# Side-chain requirements of a minibinder against a rhodanese-like protein

The target was a rhodanese-like domain-containing protein from Rhodobacterales. Its site combined a helical face bearing aromatic and aliphatic side chains with a rim rich in arginine and lysine.

Target sequence: MPFQKVTRRVVVLSLAGFAATPLMAETTAELIAQKKLSVEDAHDLALEGAITLVDIRRPDEWALTGVGVGAKPLDMRRKDFVAQLDGLVGGDRSQPIAVMCARGVRSKWLSRQLEIAGFTQIIDVPEGMLGSRAGPGWLRTGLPVVK

Starting minibinder, 77 residues with three helices: ESEEELREEEELFEDIDDDEAEDLEWMAKNFVERMFDALEERGGRGSSSRRRRAAIRRVRANAAAFLAALRRLRRRR

Computed backbone of the complex, before any changes:
Amino acid sequence: MPFQKVTRRVVVLSLAGFAATPLMAETTAELIAQKKLSVEDAHDLALEGAITLVDIRRPDEWALTGVGVGAKPLDMRRKDFVAQLDGLVGGDRSQPIAVMCARGVRSKWLSRQLEIAGFTQIIDVPEGMLGSRAGPGWLRTGLPVVK
Amino acid sequence: ESEEELREEEELFEDIDDDEAEDLEWMAKNFVERMFDALEERGGRGSSSRRRRAAIRRVRANAAAFLAALRRLRRRR
């Protein structure tokens, strides 16, 4: 087993020096700093734990399409929506949170309001579940859902 | 808010369906209450009440501006 650990450490250092430092680490930070994600990037970053991805639609919409794997369903109409959102990030409003709805309209509006409330790294997913001018969306891209 | 920002909002809403428009109008009318309740629950421990009240005022102003823009789009239909 020491070969595996040494091999993994050497491979990670090589990738970190070559891929992670100039590509993966900067790409993740650049994506988050743009405040917008494609559905593919939102899915990947949510699975990696780099963002909290939230599906802000109504429950009937979740029932129709499922919820994206890696996303947390939280209906934005709830009276306790902001408190629940705080709970997802342990009260740390500097953590990156991505919001996604059906076609990017609700999530764009909500992301502006959350920034005013002190969430400093709110990210929109403008493609949504169903697609928009930004792209085909979660479902047409073929990303997985949970029903 | 600039005319450019209002124009960008109008472009975003061009393909909005009726259910989304109703959700957004409802949220714009009611979101201040949601933000106010959450801010009272989370921010009550100390010196941030002025910042909290300022955030509530900004959310209210943005909701009013958004509602006005949404109503203009619905009148043009």

All structures were computer models, and every effect on binding was predicted from them rather than measured. Each mutant was made from, and compared with, the best design so far, termed the template.

## The helical face and its margins

The mutant p.Met35Trp/p.Ala63Met, with larger side chains in binder helices 2 and 3, was predicted to bind about as well as the starting design, which remained the template. Neither could be placed reliably on the target, so contacts offered no explanation.

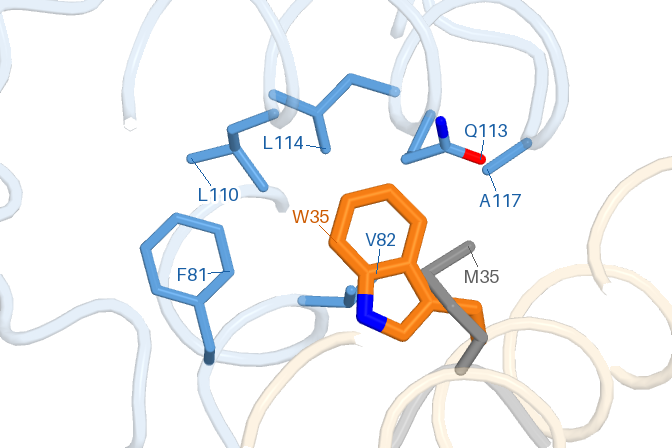
The p.Met35Trp substitution, with the old side chain in gray, the new one in orange, and target residues including Phe81, Val82 and Leu114 in blue. Only one of the repeated predictions is pictured each time, with dashes for its possible hydrogen bonds; the text goes by what most predictions agree on, which may be fewer bonds.

With p.Phe31Leu/p.Asn62Val/p.Phe66Tyr, expected affinity was essentially unchanged, and the template stood. Whereas the original side chains had no dependable placement, Tyr66 in helix 3 lay against target Trp109. Binder Leu31 only grazed target Met76 and Leu110, as Val62 did Trp109 and Gln113, perhaps too lightly to matter.

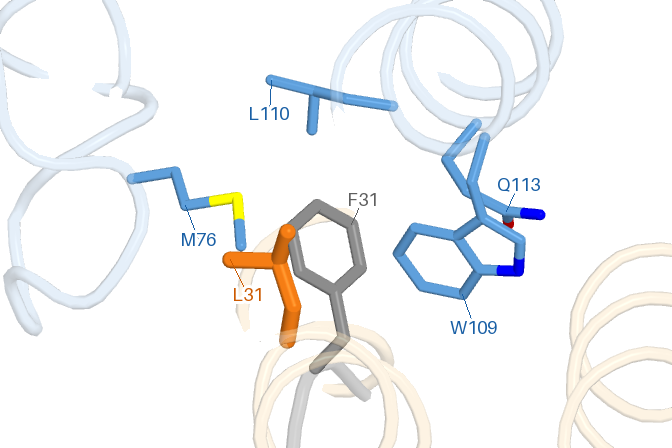
The p.Phe31Leu substitution beside target Met76, Trp109, Leu110 and Gln113.

The mutant p.Leu24Ile/p.Arg58Leu was level with the template by the score and was set aside. Altering side-chain branching in helix 2 and removing a positive charge from helix 3 left the binding mode unresolved.

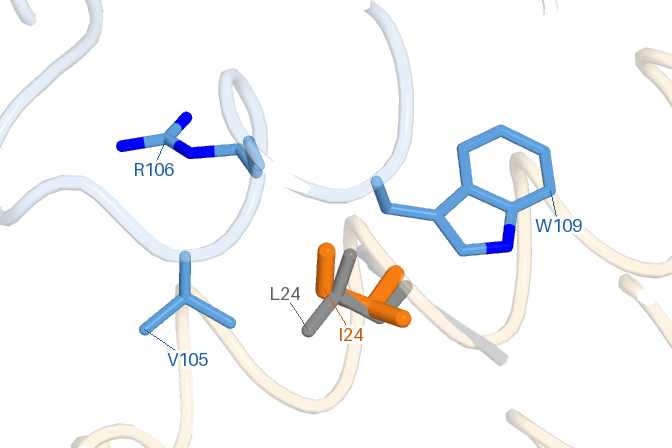
The p.Leu24Ile substitution with target Val105, Arg106 and Trp109.

For p.Leu12Arg/p.Glu41Ile, little change in binding was predicted. Adding a cation to helix 1 and removing an anion from helix 2 produced no trustworthy placement, and the starting design was retained.

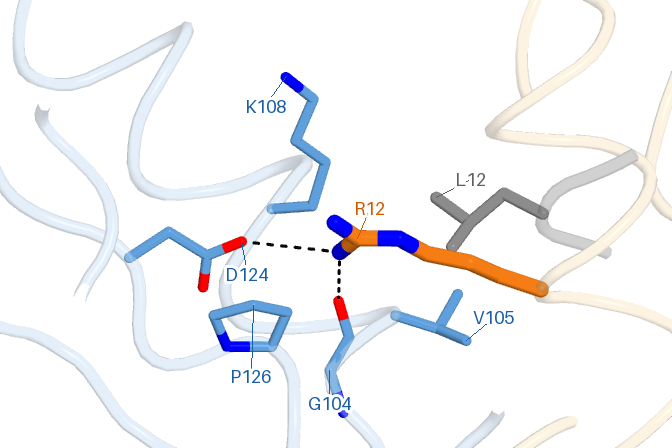
The p.Leu12Arg substitution near target Val105, Lys108 and Asp124.

## Around target Lys108, Trp109 and Arg112

The mutant p.Glu9Asp/p.Asp17Ala was predicted to bind more tightly and became the template. The binder now had a defined position, in which Asp9 of helix 1 formed salt bridges with target Lys108 and Arg112, while Ala17 in the following loop made no persistent contact. The shorter carboxylate may have suited these cations, which lay a helical turn apart, or alanine may have altered the loop; the effects were not separated.

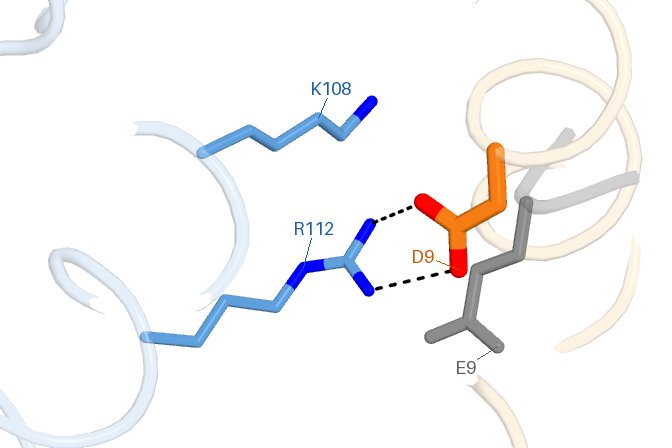
The p.Glu9Asp substitution with target Lys108 and Arg112.

Made alone, p.Phe66Met was expected to enhance affinity and was carried forward. Old and new side chains both rested on target Trp109. Elsewhere, binder Asn62 gained a hydrogen bond to target Gln113, and binder Phe31 lost contact with target Phe81. Flexible methionine plausibly fitted the indole better than a rigid ring did, letting helix 3 settle.

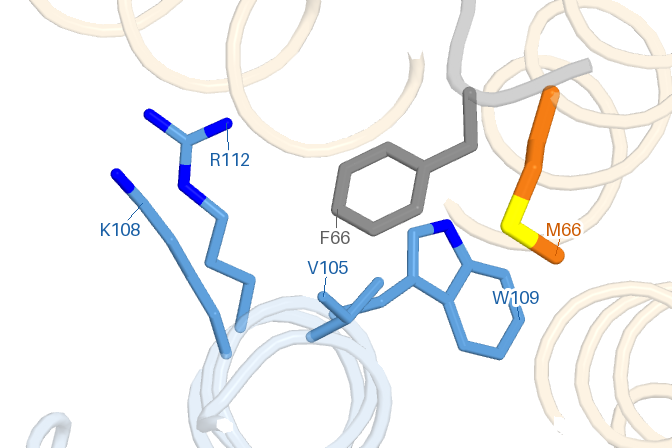
The p.Phe66Met substitution among target Val105, Lys108, Trp109 and Arg112.

## The arginine rim and the adjoining helix

By the score, p.Asp23Pro/p.Ala55Leu was inferior, and it was discarded. Asp23 in helix 2 had formed salt bridges with target Arg58 and Arg106, whereas proline merely packed against Arg106; binder Asp19 also lost its pairing with target Arg58. Leu55 in helix 3 met target Ile116 more fully than alanine had, and binder Met27 and Phe31 gained packing. The lost charge, and possibly helix distortion by proline, appeared to outweigh these gains.

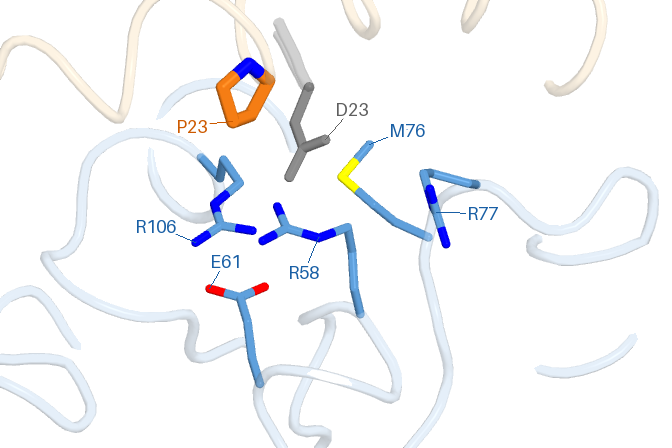
The p.Asp23Pro substitution with target Arg58, Glu61, Arg77 and Arg106.

The helix 2 pair p.Glu20Arg/p.Leu39Arg was predicted to bind more weakly and was not kept. Like the glutamate before it, Arg20 lay against target Arg106, but it now brought like charges together, which may have offset its new salt bridge to target Glu61. Arg39 gave up leucine's marginal contact with target Ala117, although binder Phe36 gained packing there.

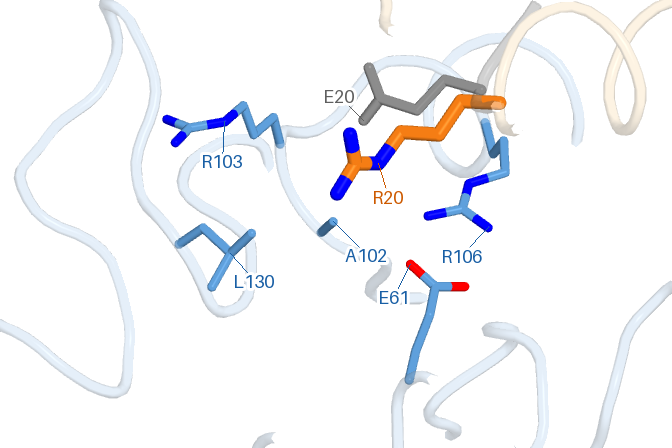
The p.Glu20Arg substitution amid target Glu61, Ala102, Arg103 and Arg106.

The mutant p.Trp26Tyr/p.Ala63Ser was superior by the score and replaced the template. Tyr26 in helix 2 preserved the aromatic contact with target Arg77, and Ser63, like alanine, only brushed target Trp109. Binder Asp23 gained a salt bridge to Arg77, and binder Phe31 reached target Val82. The smaller ring may have given Arg77 room to approach the carboxylate, though a contribution from serine could not be excluded.

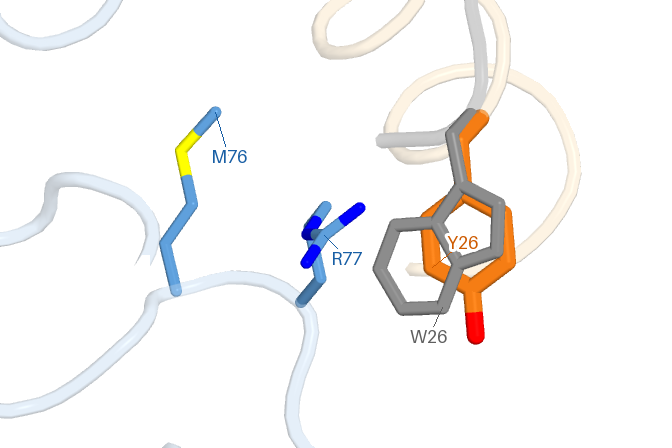
The p.Trp26Tyr substitution beside target Met76 and Arg77.

In helix 3, p.Arg58Met/p.Asn62Met was expected to reduce affinity, leaving the template unchanged. Binder Met58 kept arginine's contact with target Ile116, but Met62 exchanged the hydrogen bond to target Gln113 for packing against Arg112. Binder Arg42 also ceased to lie against target Arg93. Loss of the amide partner for Gln113 was a likely cost.

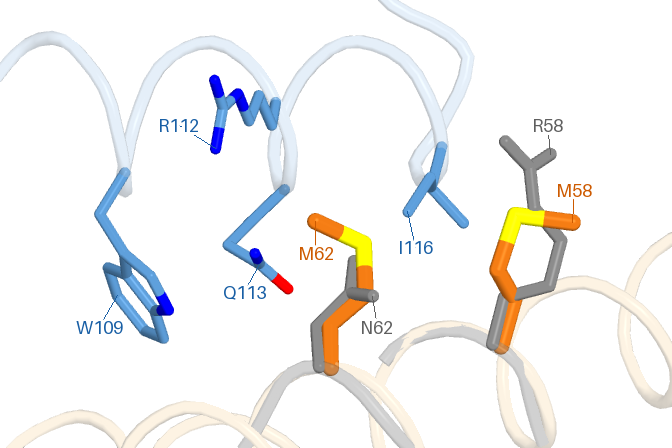
The p.Arg58Met/p.Asn62Met substitutions with target Trp109, Arg112, Gln113 and Ile116.

The mutant p.Phe13Tyr/p.Asp23Asn was predicted to bind far more weakly and was rejected. Either ring at position 13 in helix 1 contacted target Val105. Asn23 hydrogen-bonded to target Arg58 and still touched Arg106, but the salt bridges to Arg58, Arg77 and Arg106 disappeared, as did that between binder Glu20 and target Arg103. Because asparagine resembles aspartate in size, this suggested that the arginine cluster required charge as well as shape.

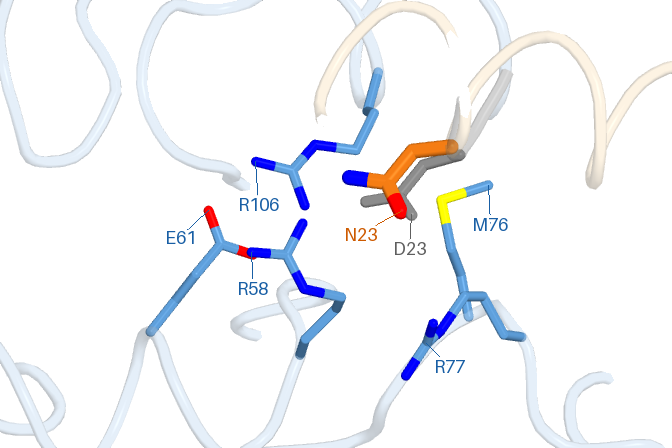
The p.Asp23Asn substitution among target Arg58, Glu61, Arg77 and Arg106.

The single substitution p.Glu20Asp was inferior by the score and was dropped. Glutamate had formed a salt bridge with target Arg103; aspartate paired with Arg106 instead and lay against Val105. With charge conserved, the result pointed to the value of glutamate's longer reach.

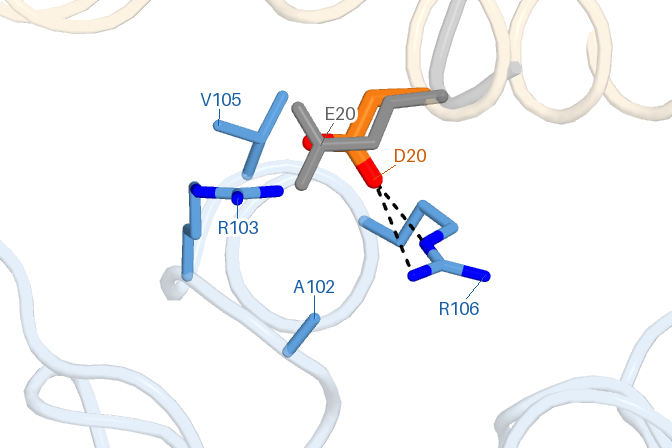
The p.Glu20Asp substitution with target Ala102, Arg103, Val105 and Arg106.

Together, p.Glu8Asp/p.Glu20Met/p.Asn62Val were expected to reduce affinity greatly, and the template was retained. Binder Glu8 and Glu20 had paired with target Lys108 and Arg103, respectively, and Asn62 had hydrogen-bonded to target Gln113. The mutant could no longer be positioned with confidence, perhaps because polar anchors on every helix were disturbed at once.

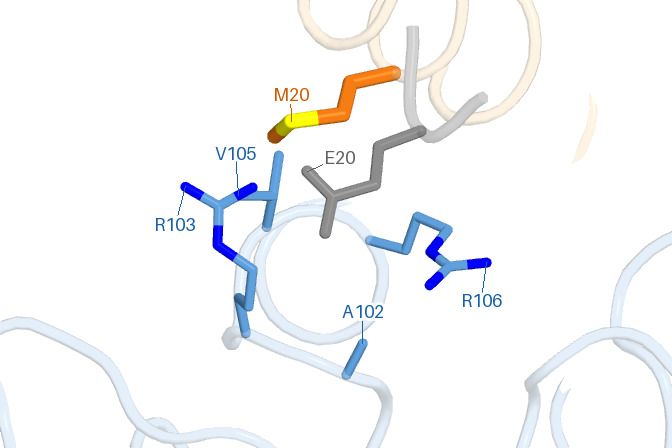
The p.Glu20Met substitution, superimposed on the template's pose, with target Arg103, Val105 and Arg106.

With p.Asp19Ile/p.Leu24Gln in helix 2, the design was predicted to bind much more weakly, and neither change was kept. Asp19 had formed a salt bridge with target Arg58, and Leu24 had nestled against target Arg106 and Trp109. No reliable binding mode remained. A hydrocarbon facing a charge and an amide facing the indole were both plausible mismatches.

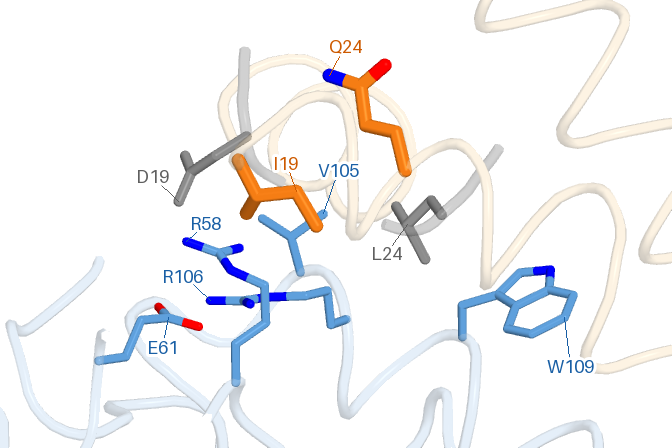
The p.Asp19Ile/p.Leu24Gln substitutions, overlaid on the template's pose, with target Arg58, Arg106 and Trp109.

## The nonpolar patch and its neighbouring loop

The mutant p.Ile16Val/p.Phe31Leu/p.Val59Leu was predicted to bind more tightly and became the template. Loop residue 16 stayed against target Val105. Leu31 in helix 2 kept target Gln113 but exchanged Val82 and Leu110 for Trp109, while Leu59 in helix 3 added Gln113 to the existing Ile116 contact. Binder Ala28 now met target Trp109, and binder Met35 met Val82 and Leu114, although binder Met27 left target Arg77. A collective repacking seemed likely; p.Phe31Leu had brought no evident benefit in its earlier combination and could not be credited alone.

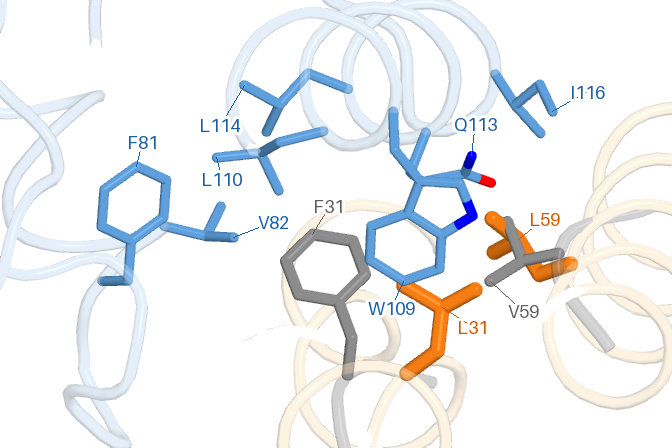
The p.Phe31Leu/p.Val59Leu substitutions with target Val82, Trp109, Gln113 and Ile116.

In helix 2, p.Arg42Lys left expected affinity about the same and was not adopted. Arginine had hydrogen-bonded to the backbone of target Gly91 while lying near the like-charged Arg93. Lysine made no lasting contact, and binder Leu39 lost its packing against target Ala117. Relief of repulsion may have balanced these losses.

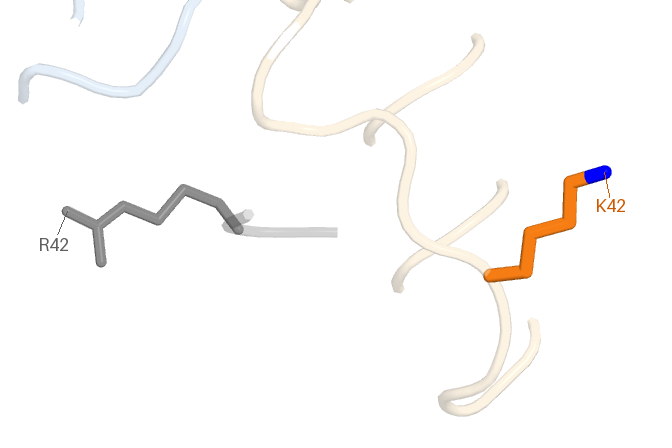
The p.Arg42Lys substitution, with the template superimposed on the mutant's pose and no target residue near enough to draw.

## The interface as a whole

The best design carried p.Glu9Asp/p.Ile16Val/p.Asp17Ala/p.Trp26Tyr/p.Phe31Leu/p.Val59Leu/p.Ala63Ser/p.Phe66Met. It was predicted to bind far more tightly than the starting design, through a confidently modelled interface.

Final sequence: ESEEELREDEELFEDVADDEAEDLEYMAKNLVERMFDALEERGGRGSSSRRRRAAIRRLRANSAAMLAALRRLRRRR

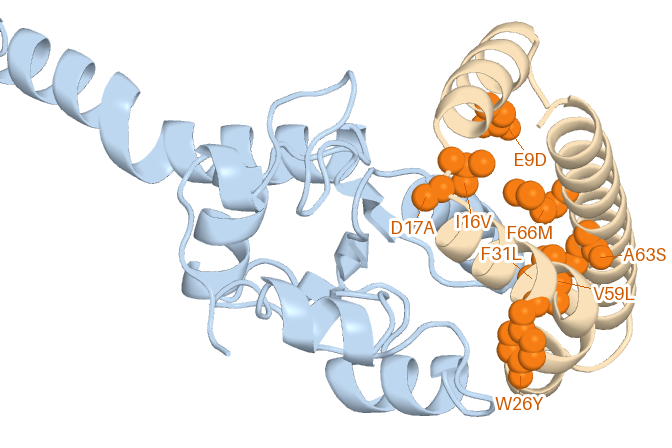
The final complex, with the target in pale blue, the binder in pale orange, and side chains differing from the start as orange spheres.

The predictions favored carboxylates along the target's basic rim: binder Glu8 and Asp9 for Lys108 and Arg112, Asp15 for Arg133, Asp19 for Arg58, the longer Glu20 for Arg103 and Arg106, and Asp23 amid Arg58, Arg77 and Arg106, with Tyr26 alongside. On the helical face they favored aliphatic or flexible nonpolar groups, with binder Leu24, Met27, Ala28, Leu31 and Met66 around target Trp109, Met35 against target Val82 and Leu114, and Leu59 against target Ile116. Binder Asn62 supplied a polar partner for target Gln113.

The predictions argued against shortening binder Glu20. On the less direct evidence of combined substitutions, they also disfavored removing the negative charge at binder positions 19, 20 or 23, placing arginine or proline in that stretch, making position 24 polar, or replacing a hydrogen-bonded Asn62 with a nonpolar residue.